# Reading an Interface Through Its Replacements: a Minibinder on a Phosphopantetheinyl Transferase

The target is the 4'-phosphopantetheinyl transferase of *Alkalibaculum bacchi*, possibly one domain of it.

Target sequence: MIYRYLLPNIAEKLGARQYHLLGEKLLSLALYEEKGIVYEREDIVKNQWGKPRLKKHLHIHYNITHSNNLLMCAIADVDVGIDVEKIREFNYCAALKVCSGDELYCINNGADKDRAFFKYWTLKESYVKAIGTGISYSMKEVNFIIESNEKIYCNKSNCSFRIIEDSKDYIAAICLINY

Starting binder sequence: MTVKEFQKEVLEEMAEIIKEFFEKYDGVNYKYYLTWSKEDEYGDKIFGLKPLAKNEEDYLKKKKKYEEEGYKVERVL

Backbone model:
């Protein structure tokens, strides 16, 4: 289940503290509507790599992401990762570090290279967030064939992926891992 | 508490956080805040906040526009 909050697009960007507070509020809404749960901040615990969980509801998995004006929260019964990015001119050096040769070929031969890059980037980030082992995982080791936003093949087993946002300004992806 | 009542409380709390931002950086004291929402075919939900003009006429005009586009609209704050 995915909840989105679209922030106003005005003069000043919100700070990290405001994004954190808004993310907790969106999670609070999602938990109540989907599960009938009211949680306390003290109920949030983190694994050894910093991925948050609800200590009183360990069967509920969640992940929160934001980019510019778009805030997203995902709730699932399995490991979940979600990532959103505002589409911008992509960094080719970043693409070389995280994309396979086949993925780079697809980016370079696409009509909208920036959009293509952020599809691969958000898919890779969603996987890293879903496995919850932190920044030490190489994004180059998880690879994709994108036939459509709903039909995505990955070299990792027990995973499902979807591009959940593909608008003028944003790409977002979700990963579910069912062991 | 009903799901609708809880939703309204949370959306009001989120609007308060954003209102501080508007007052600090935009320099305008808005009296009407409009929350809009929609549910897609997958049951996924989207919410948003727009700072509104200083009067009820502008609020009603914007509410009507969003409702015509298929959004649910509520005043918060």
């Amino acid at each position: 289940m995915i909840y989105r909050y679209l922030l106003p697009n005005i003069a000043e960007k919100l700070g990290a503290r405001q994004y954190h507070l808004l993310g907790e509020k969106l999670l609070s809404l999602a938990l109540y509507e989907e599960k009938g749960i009211v949680y306390e901040r003290e109920d949030i615990v983190k694994n050894q790599w910093g991925k948050p969980r609800l200590k009183k509801h360990l069967h509920i998995h969640y992940n929160i992401t934001h980019s510019n004006n778009l805030l997203m929260c995902a709730i699932a019964d399995v490991d979940v990762g979600i990532d959103v990015e505002k589409i911008r001119e992509f960094n080719y050096c970043a693409a070389l570090k995280v994309c396979s040769g086949d993925e780079l070929y697809c980016i370079n031969n696409g009509a909208d290279k920036d959009r293509a890059f952020f599809k691969y980037w958000t898919l890779k980030e969603s996987y890293v967030k879903a496995i919850g082992t932190g920044i030490s995982y190489s994004m180059k080791e998880v690879n994709f064939i994108i036939e459509s936003n709903e039909k995505i093949y990955c070299n990792k087993s027990n995973c499902s992926f979807r591009i959940i946002e593909d608008s003028k300004d944003y790409i977002a992806a979700i990963c579910l891992i069912n062991y | 508490m009903t799901v609708k009542e809880f939703q309204k409380e949370v959306l009001e709390e989120m609007a308060e956080i954003i209102k501080e931002f508007f007052e600090k950086y935009d320099g305008v004291n808005y009296k009407y805040y409009l929350t809009w929402s929609k549910e897609d075919e997958y049951g996924d939900k989207i919410f948003g906040l727009k700072p509104l003009a200083k009067n009820e006429e502008d609020y009603l005009k914007k509410k009507k526009k969003y409702e015509e586009e298929g959004y649910k609209v509520e005043r918060v704050l």

Every structure and every binding outcome below was computed from models, not measured at the bench.

## The central strand and the helix beside it

The first candidate combined V3M, near the start of binder helix 1, with K45V, I46D and F47Y, three neighbours on binder strand 2. It was predicted to weaken binding greatly, so the starting design remained the reference. F47 had packed against target Y3, Y5 and L29; Y47 lost Y3, though it gained a hydrogen bond to target E33. V45 gave up lysine's salt bridge with E33, D46 formed a new one with target R4, and M3 kept its contacts with target Y32 and E33. Looser hydrophobic packing at position 47 may have contributed, but four replacements came together and none can be singled out.

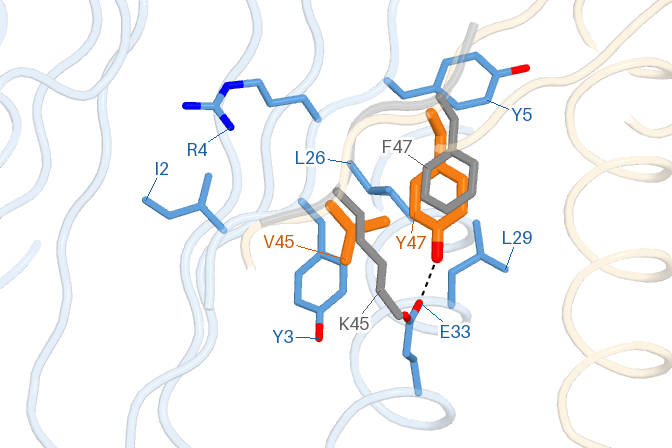
Binder replacements K45V and F47Y, with old side chains in gray, new ones in orange and target residues, including Y3, Y5, L29 and E33, in blue. Only one of the repeated predictions is pictured each time, with dashes for its possible hydrogen bonds; only those that persist from model to model count as bonds in the text.

The second candidate carried Q7M, V10L and Y25L along helix 1, plus F47M on strand 2. Computed binding went down by a wide margin, and the reference stood. M47 still touched target Y3 and Y5 but no longer L29. M7 lost glutamine's hydrogen bond to target E33, while L10 exchanged K25 for S28. L25 picked up target I10 and K13, where Y25 had made no steady contact. Methionine is hydrophobic but has no aromatic ring, perhaps a poorer match for this site; the other three changes cloud that reading.

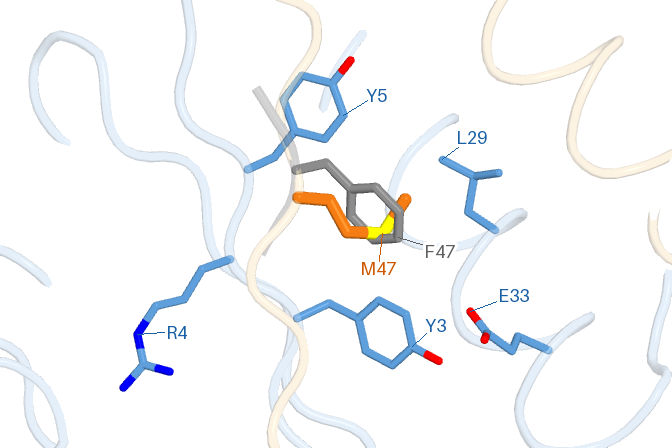
Binder replacement F47M beside target residues Y3, R4, Y5, L29 and E33.

Next came Q7Y on helix 1 with L49F, further along strand 2. The result was a large predicted loss, with no change of reference. Y7 still packed on target L29 but dropped the hydrogen bond to E33. F49 packed on target Y5, where L49 had only grazed Y5, L6 and P8. Elsewhere, binder V3 lost E33 and I18 lost L7. The bulkier ring at 49 may have disturbed its surroundings, although Q7Y could equally have carried the cost.

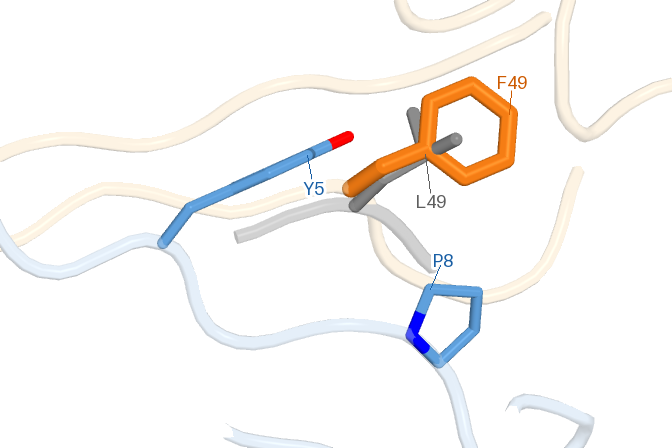
Binder replacement L49F beside target residues Y5 and P8.

The fourth candidate paired D44S, at the start of strand 2's contact stretch, with F47Q. It was predicted to weaken binding severely, and the reference was kept. Q47 retained its backbone hydrogen bonds with target R4 and L6, but its side chain packed only on Y5. S44 lost aspartate's hydrogen bond to the backbone of target I2 and merely brushed R4. A polar amide probably suits the hydrophobic surroundings of position 47 poorly, though the loss at 44 arrived at the same time.

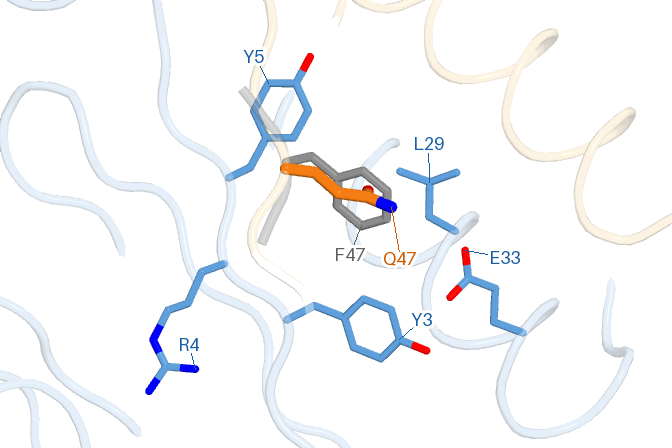
Binder replacement F47Q beside target residues Y3, R4, Y5, L29 and E33.

## The strand's flanks and the ends of the helix

Strand 2 was then altered on either side of F47, with D44G and L49M. Computed binding was essentially unchanged, and the reference was retained. G44 has no side chain to make aspartate's hydrogen bond to the I2 backbone, and it only skimmed target M1 and I2. M49 kept the same faint touches as leucine. Binder Y42 gained packing on target R162. The bond from D44 may therefore have been worth little in this setting, unless another change offset its loss.

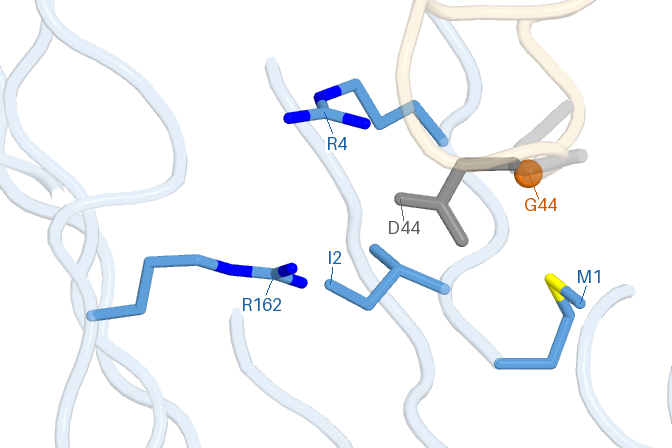
Binder replacement D44G beside target residues M1, I2, R4 and R162.

The following candidate joined F21Y, towards the far end of helix 1, to K45R on strand 2. This brought a predicted gain, and the pair was carried forward as the new reference. Y21 packed on target I10 and L14 and formed a hydrogen bond to the backbone of E12; F21 had packed on K13 and L14. R45 preserved everything lysine had done: backbone bonds with I2 and R4, packing on Y3 and the salt bridge with E33. Tyrosine's added polar group is a plausible source of benefit, but the two replacements were not tested apart.

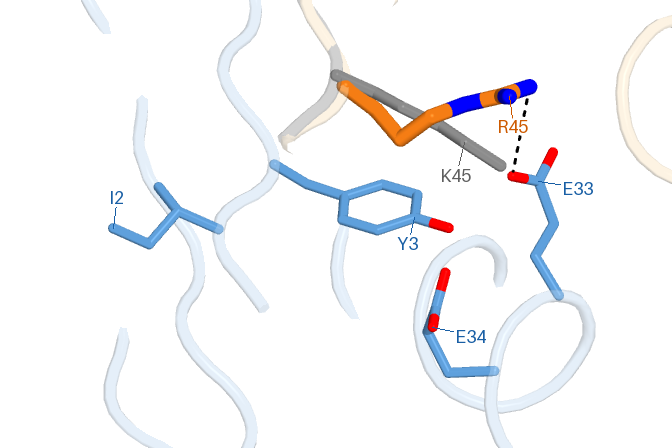
Binder replacement K45R beside target residues I2, Y3, E33 and E34.

F6K, on the first turns of helix 1, was then tried with L49F. Binding was predicted to fall sharply, leaving the reference in place. F6 had packed on target L29 and Y32; K6 kept only Y32. F49 held on to P8 and the backbone bonds with L6, and added Y5. Putting a charged side chain next to L29 is a likely problem, but L49F was present too, as it had been in an earlier large predicted loss.

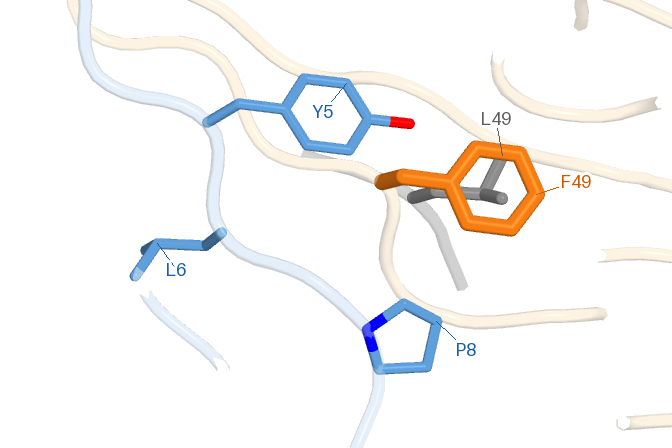
Binder replacement L49F beside target residues Y5, L6 and P8.

The eighth candidate made two helix 1 changes, E13S and Y21T. It was predicted to weaken binding, plainly but less drastically, and the reference stayed. S13 still packed on target K25 and made a hydrogen bond to it, but the salt bridge was gone. T21 touched I10, K13 and L14 without tyrosine's hydrogen bond to the E12 backbone. Neutral serine cannot match glutamate's charge pairing with K25, which may explain part of the loss.

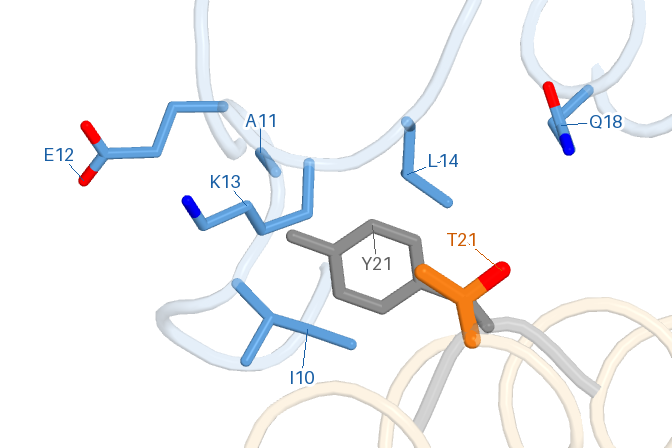
Binder replacement Y21T beside target residues I10, A11, E12, K13, L14 and Q18.

## Helix 1 and its charged rim

Four replacements arrived together: Q7K on helix 1, Y30F in a loop, W36R on strand 1, and R45K, which restored the starting lysine on strand 2. Computed binding went up, and all four entered the new reference. Yet K7 kept target L29 while losing the hydrogen bond to E33, and K45 lacked arginine's salt bridge with that same residue. R36 barely met L6, where tryptophan had packed, and position 30 had no steady contact before or after. Binder F6 gained S28 and I46 gained L6, but these contacts do not clearly account for the improvement.

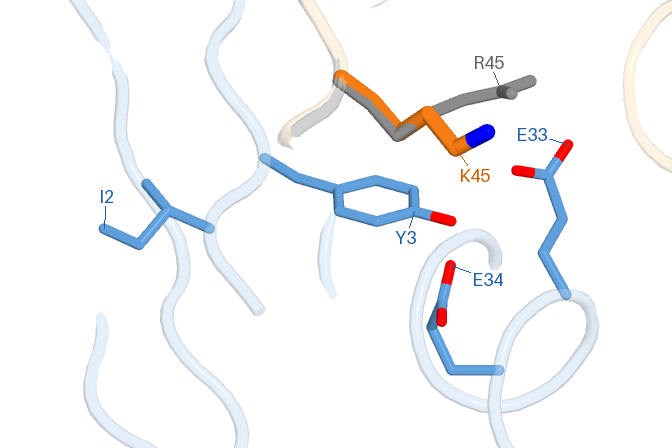
Binder replacement R45K beside target residues I2, Y3, E33 and E34.

F6I and D44L formed the next candidate. The prediction was a large loss, and the reference held. F6 had packed on target S28, L29 and Y32; I6 left all three and met V38 instead. L44 packed on I2 and R4 but could not make aspartate's hydrogen bond to the I2 backbone. The backbone bond from binder M1 to target Y32 also disappeared. Isoleucine is smaller than phenylalanine and lacks its ring, so it may fill this site poorly, though D44L shares the doubt.

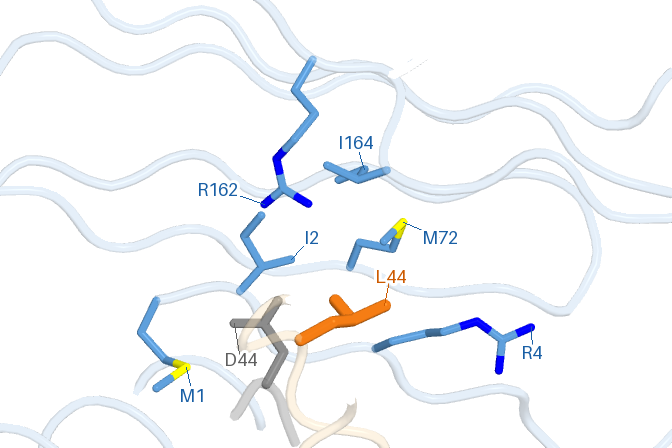
Binder replacement D44L beside target residues M1, I2, R4, M72, R162 and I164.

The eleventh candidate changed three helix 1 positions, M14Y, I18V and Y21F, together with F47K on strand 2. Computed binding went down heavily, and the reference did not move. The model gave no trustworthy placement for this candidate, so its new contacts cannot be read. In the reference, M14 had packed on target Y5, L22 and K25, and F47 on Y3, Y5 and L29. A lysine charge among the hydrophobic contacts of position 47 is one possible cause among four.

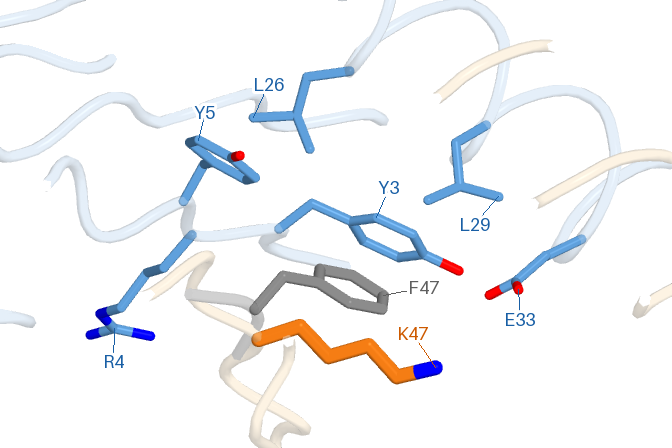
Binder replacement F47K, laid onto the earlier design's pose, beside target residues Y3, R4, Y5, L26, L29 and E33.

M14Y was tried again, now with I46Y on strand 2. Binding was again predicted to weaken greatly, so the reference was unchanged. Y14 actually kept methionine's contacts and added target L7 and a hydrogen bond to the L22 backbone. Y46 made a hydrogen bond to R4 but lost L6. Meanwhile binder I18 lost Y5 and L22, and binder D40 lost its salt bridge with R4. The larger side chains may have gained their own contacts at their neighbours' expense.

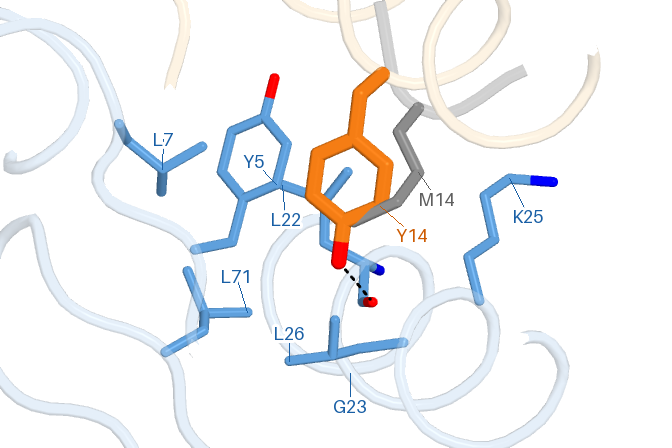
Binder replacement M14Y beside target residues Y5, L7, L22, G23, K25, L26 and L71.

Another four-part candidate held F6M, L11G and E13Y on helix 1 and D40E on strand 1. It showed a large predicted loss and was not carried forward. M6 still reached target S28, L29 and Y32, and G11 only brushed Y5. Y13 packed on K25 without glutamate's salt bridge, E40 lost aspartate's salt bridge with R4, and I18 lost Y5, L7 and L22. Two missing charge pairs offer a reasonable partial explanation, but the four effects cannot be separated.

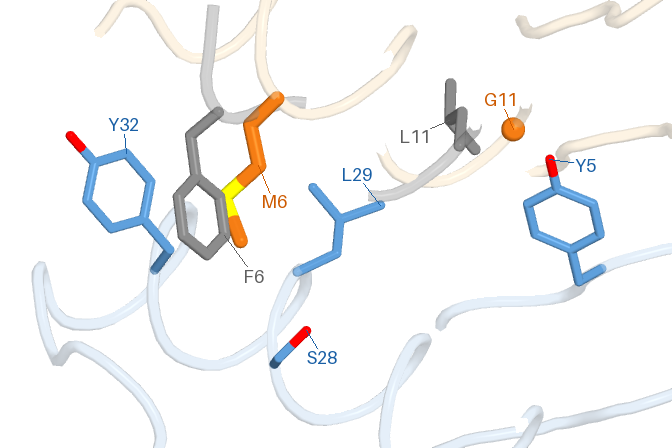
Binder replacements F6M and L11G beside target residues Y5, S28, L29 and Y32.

## The lower helix and the loop it faces

I18V, on the lower half of helix 1, was combined with Y71W in a loop near the binder's end. The pair was predicted to weaken binding, and the reference remained. V18 kept target P8 and L22 but lost Y5 and L7, as might be expected of a smaller side chain. W71 grazed L6 just as tyrosine had. Binder F6 also lost L29, and nothing here shows which replacement was responsible.

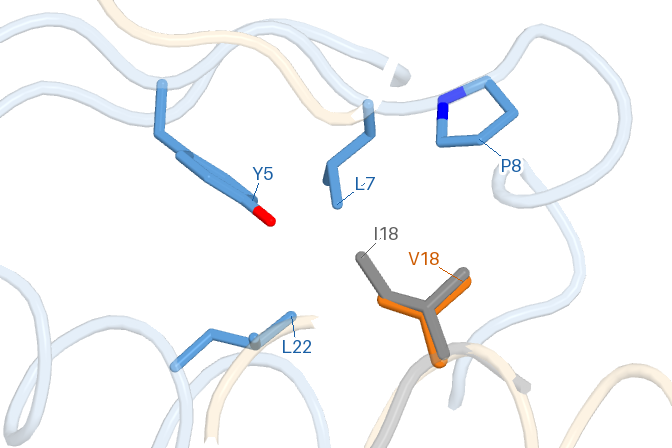
Binder replacement I18V beside target residues Y5, L7, P8 and L22.

I17L and Y25L, both on helix 1, came next. Computed binding dropped by a large amount, and the reference survived. L17 kept target L21 and L22 but lost Q18; L25 lost tyrosine's faint touch on K13. Binder D44 even gained a salt bridge with R162. These modest contact changes do not explain so large a predicted loss.

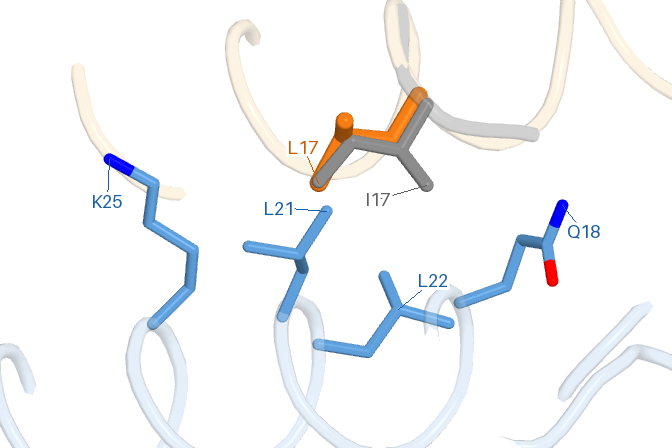
Binder replacement I17L beside target residues Q18, L21, L22 and K25.

I18V then returned, this time with D26L near the end of helix 1. This candidate had a predicted gain and became the new reference. V18 again held P8 and L22 without Y5 or L7. L26 brushed target I10 and A11, where D26 had brushed I10 alone. D44 gained a salt bridge with R162, and P51 packed on I10. Hydrophobic leucine may suit the area near I10 and A11 better than charged aspartate, but the pair was only tested together.

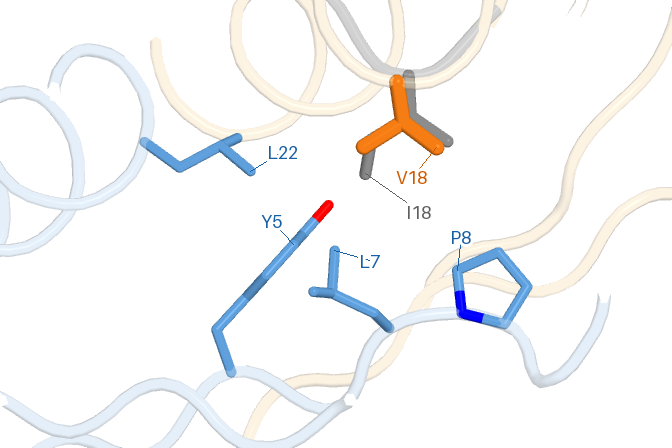
Binder replacement I18V beside target residues Y5, L7, P8 and L22.

The last candidate carried F6Y on helix 1, D44L and K50V on strand 2, and Y71N in the end loop. It was predicted to bind far more weakly and was set aside. Y6 kept target Y32 and gained V38 and a hydrogen bond to the Y39 backbone, but lost S28 and L29. L44 kept only I2, losing M1, the hydrogen bond to the I2 backbone and the salt bridge with R162. V50 and N71 gave up faint touches on P8 and L6. Leucine has no charge to pair with R162, a likely part of the cost.

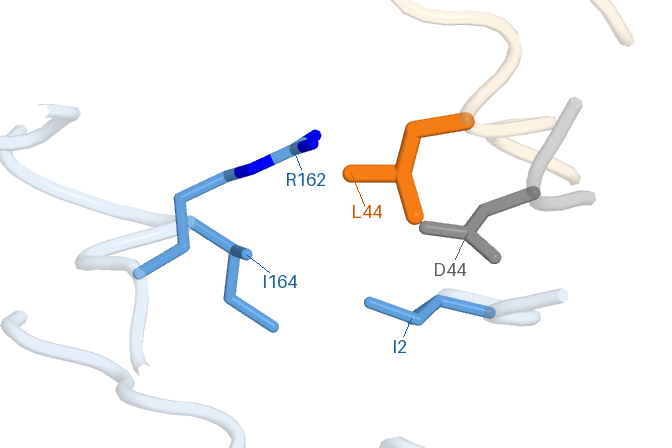
Binder replacement D44L, with the old binder laid onto the new pose, beside target residues I2, R162 and I164.

The best design was therefore the one that brought in I18V and D26L. It differed from the start by Q7K, I18V, F21Y, D26L, Y30F and W36R, and its computed binding was far stronger than the starting design's.

Final binder sequence: MTVKEFKKEVLEEMAEIVKEYFEKYLGVNFKYYLTRSKEDEYGDKIFGLKPLAKNEEDYLKKKKKYEEEGYKVERVL

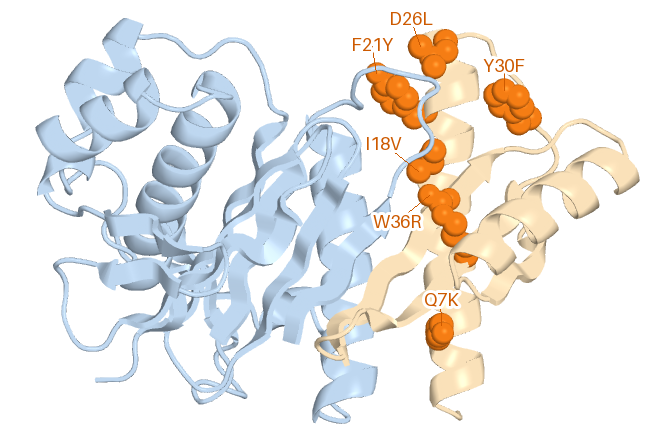
The whole final complex, with the target in pale blue, the binder in pale orange and side chains that differ from the start as orange spheres.

## What this target wants from a binder

The predictions favored two aromatic anchors. At position 47, phenylalanine met target Y3, Y5 and L29; tyrosine, methionine, glutamine and lysine all appeared in candidates with large predicted losses. At position 6, phenylalanine met L29 and Y32, and lysine, isoleucine, methionine and tyrosine fared just as badly. Other replacements were always present, so the evidence is consistent rather than conclusive.

Around these anchors, the predictions favored fitted hydrophobic side chains: methionine at 14, isoleucine at 17 and leucine at 49. Tyrosine at 14 and phenylalanine at 49 each appeared in two large predicted losses, while methionine at 49 was tolerated beside D44G. Valine at 18 depended on its company, so it is best judged in context.

Charge belonged at the rim. Glutamate at 13 suited target K25, and aspartate at 40 suited R4. Aspartate at 44 could pair with R162, yet glycine there cost nothing noticeable in one candidate; leucine looked riskier. Lysine and arginine both served at 45, and a salt bridge with E33 did not appear essential. Tyrosine at 21 was a reasonable choice, offering both packing and a hydrogen bond.

The predictions therefore favor keeping the two phenylalanines, matching charges at the edges, and avoiding polar or charged side chains at the hydrophobic centre or extra bulk at 14 and 49.